Side-chain substitutions in a nanobody modelled against a VapC family toxin

A surface that mixes exposed hydrocarbon with charged side chains and open backbone groups poses a chemical problem: a binder must cover the oily parts without stranding polar groups away from water. The site studied here was such a surface, formed by helices and loops of a type II toxin-antitoxin system VapC family toxin from a Planctomycetaceae bacterium. All structures, and all verdicts on whether binding rose, fell or held, were computed rather than measured.

Target sequence: MSGSPPVGDPGAHVTPSAPSAPSALPQILVPDACMGVKWFVPETDAADARRLLAPRFSLHVPTSFFTESASVLQRKVAVDGTLSEADGLAAFQLLRTVPVTVHPTTPLLEAASRIGVRYRRPVYDSLYLVLASSLGGRVVTADKRLYHGAHGGPLDFLVLWVTDPL

Starting nanobody sequence: EVQLAESGGGLVEPGGSLRLSCAASGRFIRIITMGWGRQAPGKQRELVATIYSGGLIDYVDSVKGRFTISRDNAKNTVYLQMNSLKPEDTAVYYCNAFVLTRGGRFEDSWGQGTQVTVSS

Predicted structure:
């Protein structure tokens, strides 16, 4: 192959090729179950949580998000008494219509277990963190345990609080 | 995709009453919630009253017992009856609607606002 140097230019093999044009890829967010519930039932910061539904965001969840959301709603119905059974079902049905990309939980479990052990975090919280890390996105949460477990430590870059700037 | 038409603001003395109304129109499949927020000078806008499509109602603590939200589903209209008004209720009041649009997206829409002033 010809290797003639270009006249007056720096070495061509130093710089990787640049992308030809910028693309406006949606920002990747991973809402946890508490965020999903805030969209459809009375909750503090509901307006802030609705910001995630803007078209500039690509929402991604593990399959377990739906199991956890159902559990949160069941608690509001059966334990707190703040939500009727009918309203809990309606909220869950609405949640299933939100355009999210669903990722199977099983392939994430090994990484989630390793992160949970290393950083002393529950596996369920670690599933969200692992998914966000794998996608180059961030978890958005209103769960104090998940947030404070990551915020201020090595995983700080993966989490946003529900009221944080997006 | 959603248009909100508010009315009913004004000037009122402490202890007085006002009734706000808001009609929603536009290109939506389903209204999830309608309600009212308010923004006082120098403060962030806050939701004060919300009615869900199934009839569940939520108020912030500062207005409970004084404000009543109601709706007319045939007109896609909500009302806010504001009684026992206080100077701290002075704000621009915004109609809010959270809807599922015909494009399959959820939209959180706000009206232009109507001024409520409570002063002696």
């Amino acid at each position: 192959m010809s290797g003639s140097p270009p006249v007056g230019d720096p070495g061509a093999h130093v710089t990787p090729s640049a992308p030809s044009a910028p693309s406006a890829l949606p920002q990747i967010l991973v809402p946890d179950a508490c965020m999903g519930v805030k969209w459809f039932v009375p909750e503090t910061d509901a307006a802030d949580a609705r910001r995630l539904l803007a078209p500039r965001f690509s929402l991604h969840v593990p399959t377990s998000f739906f199991t956890e959301s159902a559990s949160v709603l069941q608690r509001k119905v059966a334990v707190d008494g703040t939500l009727s059974e009918a309203d809990g079902l309606a909220a869950f049905q609405l949640l299933r219509t939100v355009p999210v990309t669903v990722h199977p939980t099983t392939p994430l479990l090994e990484a989630a277990s390793r992160i949970g052990v290393r950083y002393r975090r529950p596996v369920y919280d670690s599933l969200y963190l692992v998914l966000a890390s794998s996608l180059g996105g961030r978890v958005v949460t209103a769960d104090k345990r998940l947030y404070h477990g990551a915020h201020g430590g090595p995983l700080d870059f993966l989490v946003l609080w529900v009221t944080d700037p997006l | 995709e959603v248009q909100l038409a508010e009315s009913g603001g004004g000037l009122v003395e402490p202890g007085g009453s006002l009734r706000l109304s808001c009609a929603a129109s536009g290109r939506f499949i389903r209204i999830i919630t309608m309600g009212w927020g308010r923004q006082a000078p120098g403060k962030q806008r806050e939701l004060v009253a919300t009615i869900y499509s199934g009839g569940l109602i939520d108020y912030v603590d500062s207005v409970k017992g004084r404000f009543t939200i109601s709706r007319d589903n045939a007109k896609n209209t909500v009302y806010l009856q504001m009684n026992s008004l206080k100077p701290e209720d002075t704000a621009v009041y915004y109609c809010n609607a959270f809807v599922l649009t015909r494009g399959g997206r959820f939209e959180d829409s706000w009206g232009q606002g109507t001024q409520v002033t409570v002063s002696s």

Residues were numbered sequentially along each chain, not by an antibody scheme. In the starting binder, the first binding loop (CDR1) rested against target Leu94, and CDR2 covered target Phe40, Val41, Pro42 and Asp87. CDR3 met target Phe40, Arg50, Leu53, Pro55 and Val98.

After substitution of phenylalanine 98 to tyrosine in CDR3, the binder showed a large loss in predicted affinity relative to the start. The phenyl ring had lain against target Phe40, Arg50 and Leu53, and the variant could not be placed reliably. In this setting, the added hydroxyl may have lacked a partner.

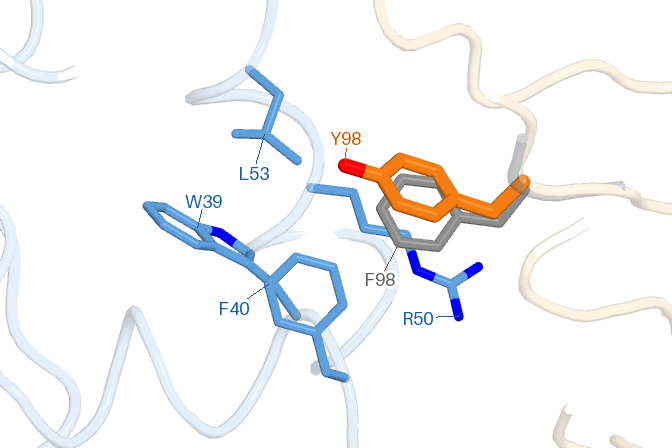
Binder phenylalanine 98 (gray) to tyrosine (orange), laid onto the earlier pose, with target Trp39, Phe40, Arg50 and Leu53 in blue. Each close-up shows one of several predicted models, with close polar atoms joined by dashes; some don't hold up in repeat predictions, and the text doesn't count them.

With glycine 54 changed to serine in CDR2, predicted binding was maintained. Both residues only grazed target Asp87, so the hydroxyl apparently added little, and the starting design was retained.

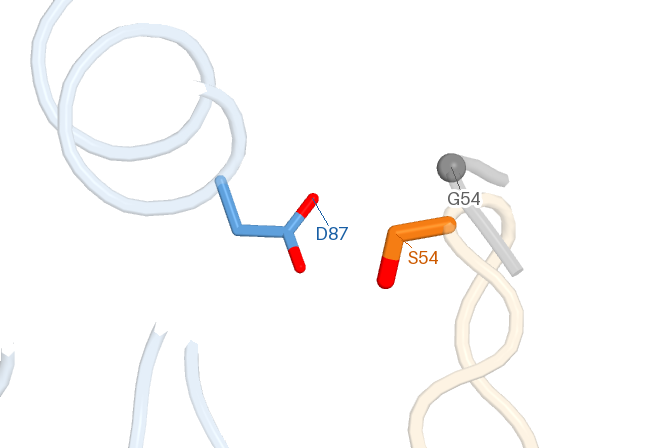
Glycine 54 to serine, beside target Asp87.

Predicted affinity for tyrosine 52 to arginine, also in CDR2, was severely compromised. Tyrosine had covered target Phe40, Val41 and Pro42 and hydrogen-bonded to the Val41 backbone. Arginine gave no dependable binding geometry, perhaps because its charge suited this largely nonpolar patch poorly.

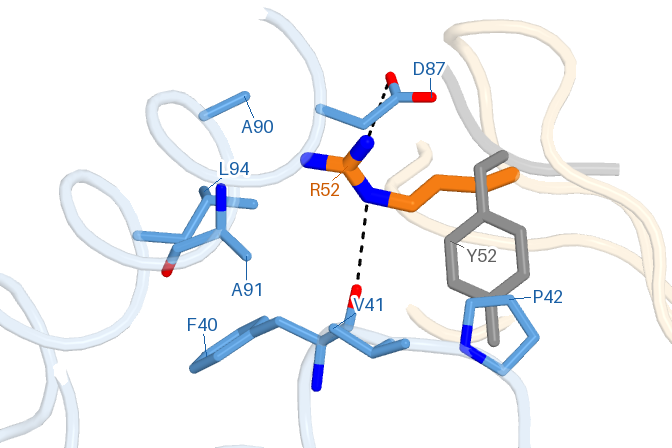
Tyrosine 52 to arginine, with target Phe40, Val41, Pro42 and Asp87.

When threonine 33 in CDR1 was changed to serine, the modelled complex was about as stable as before. Serine turned a glancing contact with target Arg50 into a hydrogen bond, but binder Phe106 lost touch with target Leu53. These effects may have cancelled, and the substitution was not kept.

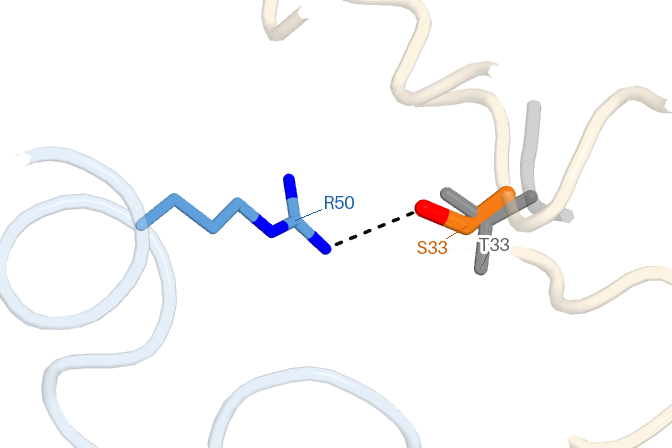
Threonine 33 to serine, beside target Arg50.

The tyrosine 52 to methionine variant was modelled as a stronger binder and became the best design so far. Methionine touched target Pro42 and Asp87, giving up the ring's contacts with Phe40 and Val41, backbone hydrogen bond included. Binder Asn96 also lost its bond to target Arg50. In exchange, binder Ile32 reached target Phe40, and binder Thr33 and Thr50 reached target Pro42. A slimmer, flexible side chain plausibly let these neighbors settle closer.

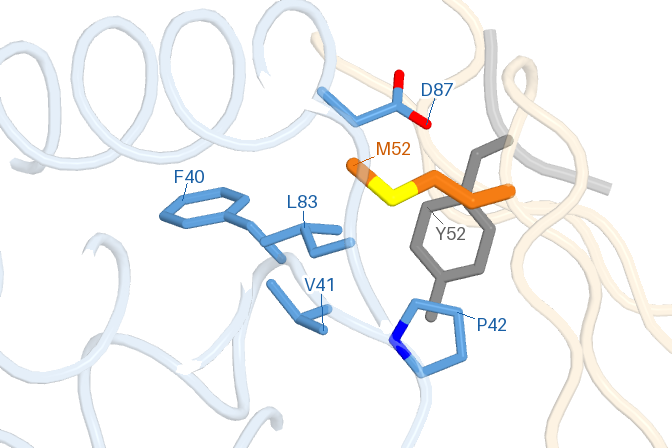
Tyrosine 52 to methionine, with target Phe40, Val41, Pro42 and Asp87.

After substitution of methionine 52 to tryptophan, predicted affinity fell far below that of the best design so far. No convincing complex emerged, suggesting that the rigid indole could not fit where methionine had met target Pro42 and Asp87.

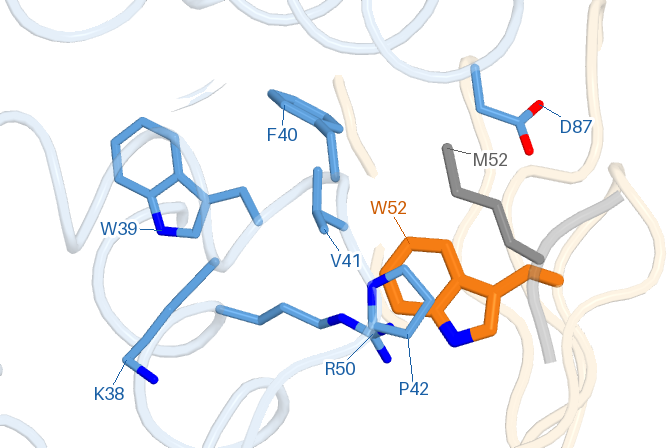
Methionine 52 to tryptophan, with target Phe40, Pro42 and Asp87.

With isoleucine 32 changed to histidine in CDR1, predicted binding was reduced. Histidine kept the contacts with target Phe40 and Leu94 and added a hydrogen bond to the Phe40 backbone, while binder Asn96 and Asp108 gained contacts with target Arg50. However, binder Thr33, Gly54 and Phe106 lost their respective interactions with target Pro42, Asp87 and Val98. The new bonds apparently did not repay those losses and the cost of setting a polar ring against hydrocarbon.

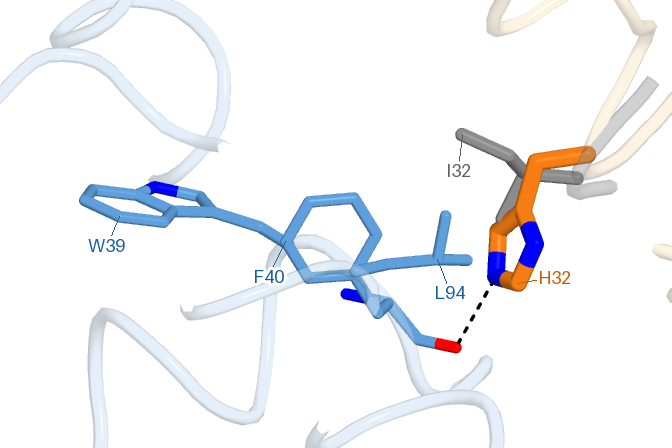
Isoleucine 32 to histidine, with target Trp39, Phe40 and Leu94.

Computed affinity for phenylalanine 98 to glutamate was greatly diminished, and the binder's position became uncertain. Although a carboxylate could in principle pair with target Arg50, it probably could not replace the ring's nonpolar contact with target Phe40 and Leu53.

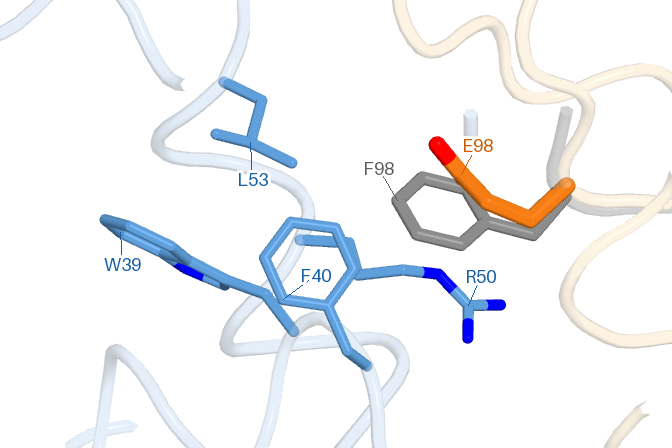
Phenylalanine 98 to glutamate, laid onto the earlier pose, with target Phe40, Arg50 and Leu53.

When glycine 54 was changed to alanine, the modelled complex was less stable. The backbone hydrogen bond to target Asp87 persisted, and alanine added contact with the same residue, so the contacts did not explain the loss.

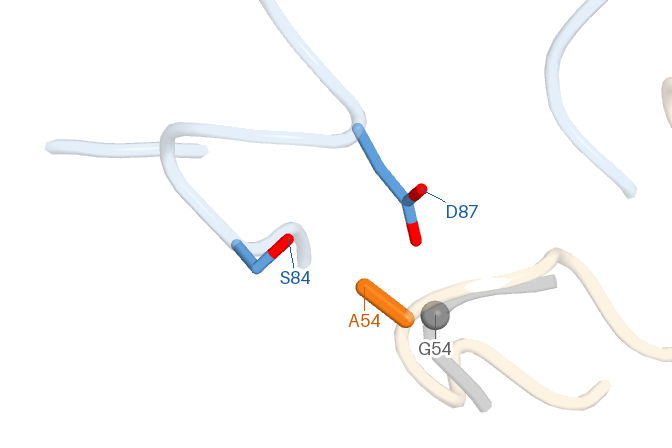
Glycine 54 to alanine, with target Ser84 and Asp87.

The phenylalanine 98 to serine variant was modelled as a much weaker binder, with no trustworthy placement. Serine was presumably too small to fill the space among target Phe40, Arg50 and Leu53 that the ring had occupied.

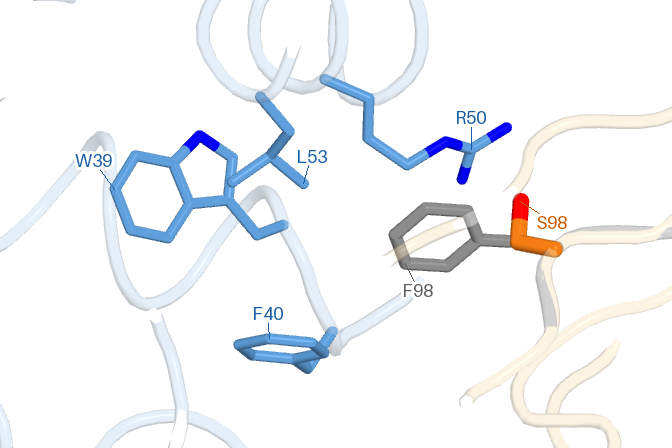
Phenylalanine 98 to serine, laid onto the earlier pose, with target Phe40, Arg50 and Leu53.

After substitution of leucine 56 to serine in CDR2, the binder gained predicted affinity, and Ser56 was carried forward with Met52. Leucine had leaned against target Pro42 and Thr82. Serine instead sat against target Leu83 and Asp87, hydrogen-bonding to the target Ser84 backbone and, through both its hydroxyl and its backbone, to Asp87. The backbone of binder Gly55 also bonded to that aspartate, and binder Met52 reached target Phe40, although binder Thr33 left target Pro42. A small hydroxyl side chain seemingly let the loop gather its donors around the target's carboxylate.

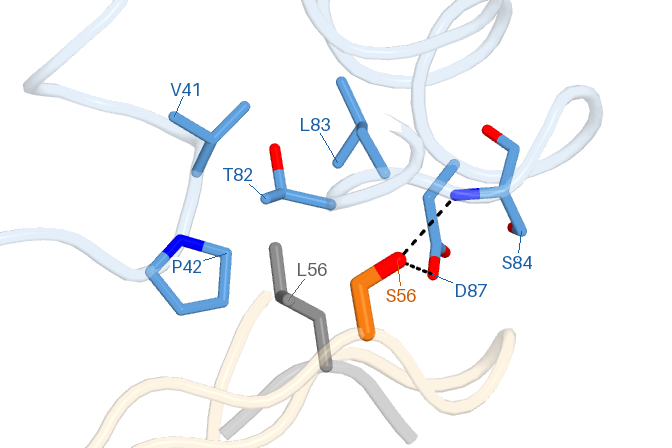
Leucine 56 to serine, with target Pro42, Thr82, Leu83, Ser84 and Asp87.

With threonine 33 changed to aspartate, predicted binding was sharply reduced. In the best design so far, threonine hydrogen-bonded to target Arg50, yet an acid there yielded no well-defined complex. Stripping water from a carboxylate near target Phe40 and Pro42 may have cost more than a salt bridge could return.

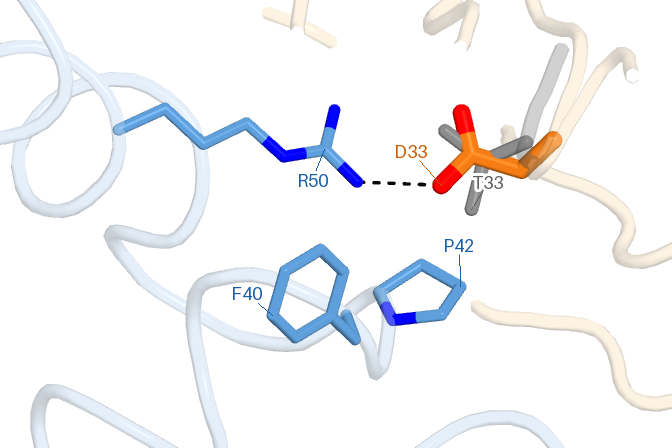
Threonine 33 to aspartate, with target Phe40, Pro42 and Arg50.

Expected affinity for methionine 52 to aspartate was far lower, and the interface could not be modelled with confidence. Methionine had by now spanned target Phe40, Val41, Pro42 and Asp87. A short acid probably covered the nonpolar residues poorly and repelled the target's aspartate.

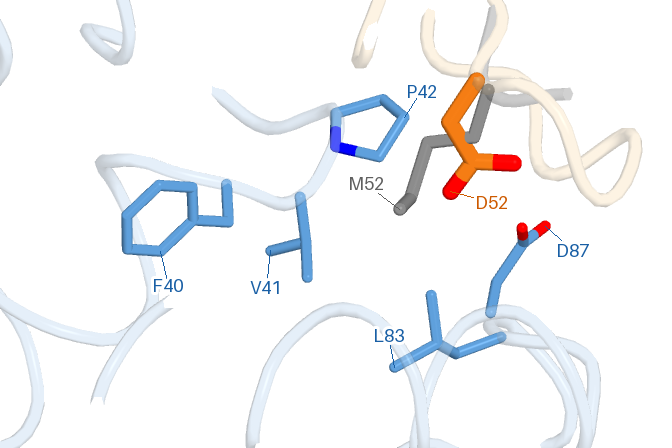
Methionine 52 to aspartate, laid onto the earlier pose, with target Phe40, Val41, Pro42 and Asp87.

When glycine 55 in CDR2 was changed to arginine, the complex was predicted to be about as stable as before. Both residues bonded to target Asp87 through the backbone, and arginine formed no salt bridge, which may explain why its charge brought no benefit. Glycine was retained.

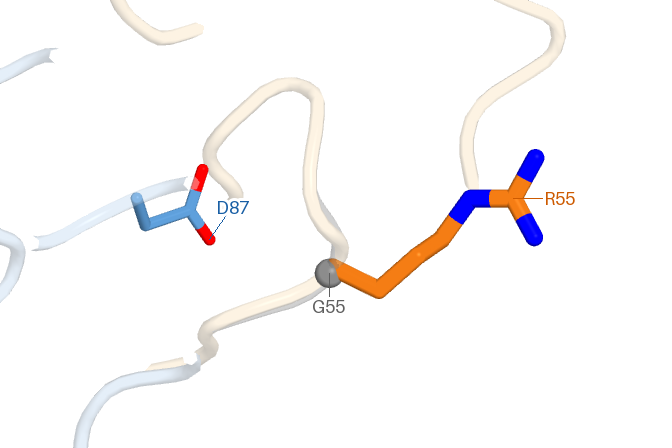
Glycine 55 to arginine, beside target Asp87.

The methionine 52 to leucine variant was modelled as a weaker binder. Leucine still met target Pro42 and Asp87 but missed Phe40 and Val41, and binder Thr33 lost its hydrogen bond to target Arg50. Hydrophobicity alone seemed insufficient without the reach of methionine's unbranched chain.

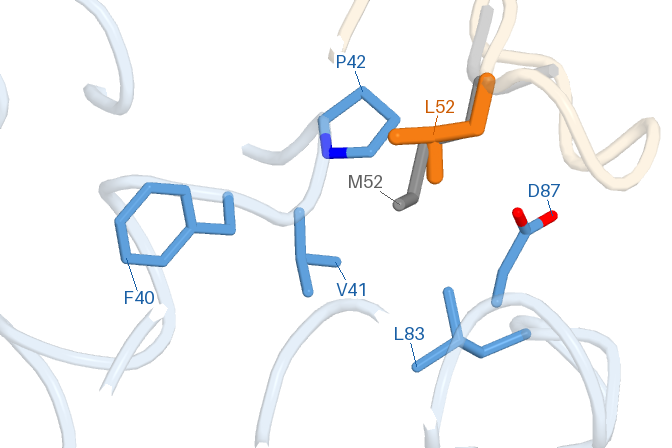
Methionine 52 to leucine, with target Phe40, Val41, Pro42 and Asp87.

After substitution of methionine 52 to tyrosine, the binder showed a steep loss in predicted affinity. Methionine's contacts with target Phe40, Val41, Pro42 and Asp87 gave way to an unresolved interface, even though the starting design had accommodated tyrosine. The loop arrangement associated with binder Ser56 may have left no room for the ring.

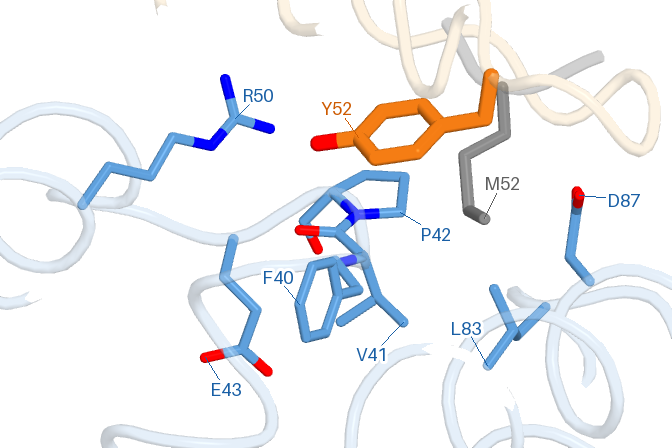
Methionine 52 to tyrosine, with target Phe40, Val41, Pro42 and Asp87.

With phenylalanine 98 changed to tyrosine, now alongside binder Met52 and Ser56, predicted binding was enhanced, and the substitution was kept. The ring stayed against target Arg50 and traded its contacts with target Phe40 and Leu53 for a hydrogen bond to the target Trp39 backbone. Binder Thr33 shifted from target Arg50 to Pro42, binder Met52 exchanged target Phe40 for Leu83, and the backbone of binder Gly54 bonded to target Ser84. Because the same substitution had fared very poorly in the starting design, the altered CDR2 probably seated the binder so that the hydroxyl could find a partner.

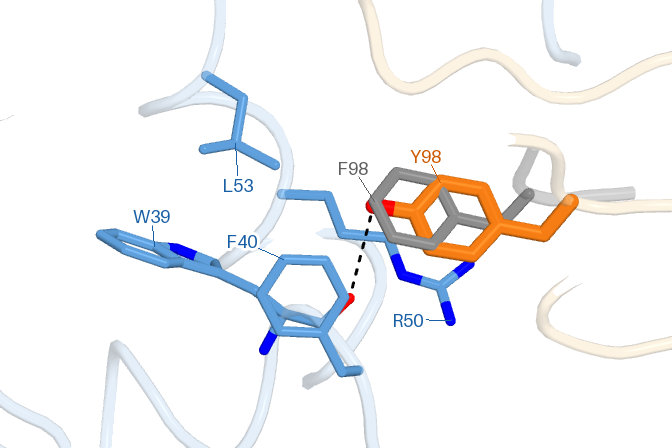
Phenylalanine 98 to tyrosine, with target Trp39, Phe40, Arg50 and Leu53.

Predicted affinity for serine 56 to asparagine was heavily compromised. Asparagine kept the contact with target Leu83 and the backbone bond to target Asp87, and it bonded to the target Thr82 backbone. However, the hydroxyl's bonds to target Ser84 and Asp87 disappeared, and binder Met52 parted from target Leu83. The longer amide apparently could not reproduce serine's geometry.

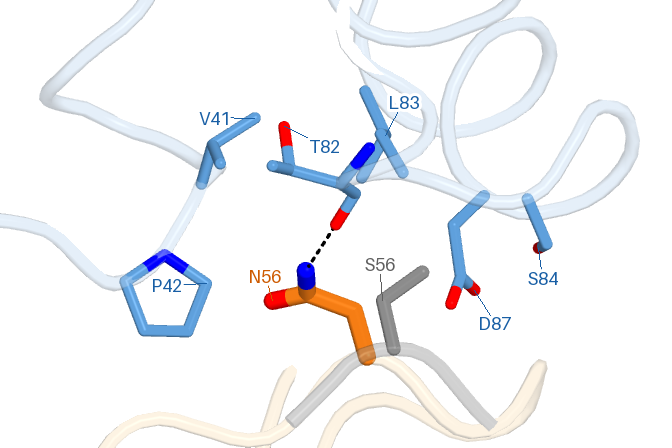
Serine 56 to asparagine, with target Thr82, Leu83, Ser84 and Asp87.

The best design overall combined tyrosine 52 to methionine, leucine 56 to serine and phenylalanine 98 to tyrosine. It was predicted to bind far better than the start, with a confidently modelled interface.

Final nanobody sequence: EVQLAESGGGLVEPGGSLRLSCAASGRFIRIITMGWGRQAPGKQRELVATIMSGGSIDYVDSVKGRFTISRDNAKNTVYLQMNSLKPEDTAVYYCNAYVLTRGGRFEDSWGQGTQVTVSS

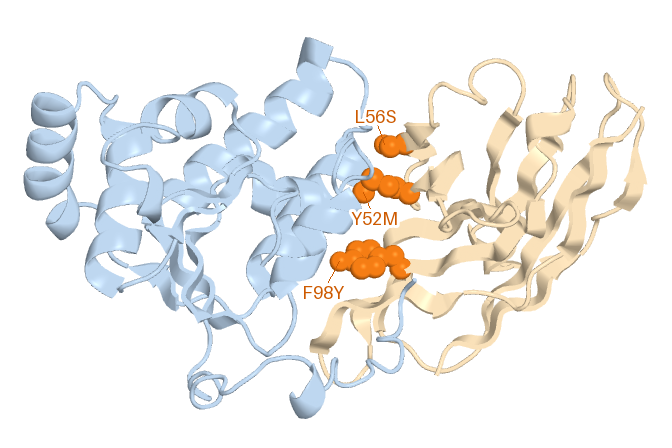
The whole final complex, with the target pale blue, the binder pale orange and side chains that differ from the start as orange spheres.

The predictions favored a binder that combined nonpolar cover with closely fitted hydrogen bonds. Around target Ser84 and Asp87, they favored serine at binder position 56, supported by the backbones of Gly54 and Gly55. Between target Pro42, Leu83 and Asp87, they favored a flexible, uncharged methionine at binder position 52. Beside target Arg50, binder position 98 called for an aromatic ring, with tyrosine preferred only after both CDR2 substitutions were in place. Binder Arg30, Ile32 and Phe106 together covered target Phe40, Leu53, Leu94 and Val98, while binder Thr33, Thr50 and Asp58 surrounded target Pro42. Binder Arg105 lay against target Pro55, and binder Asp108 formed a salt bridge with target Arg50.

The predictions disfavored charged, bulky or branched replacements for methionine at binder position 52, acids at 33 and 98, serine at 98, histidine at 32, alanine at 54 and asparagine at 56. Placing an opposite charge near target Arg50 or Asp87 never improved predicted binding, whereas revisiting a rejected substitution after the interface had changed did.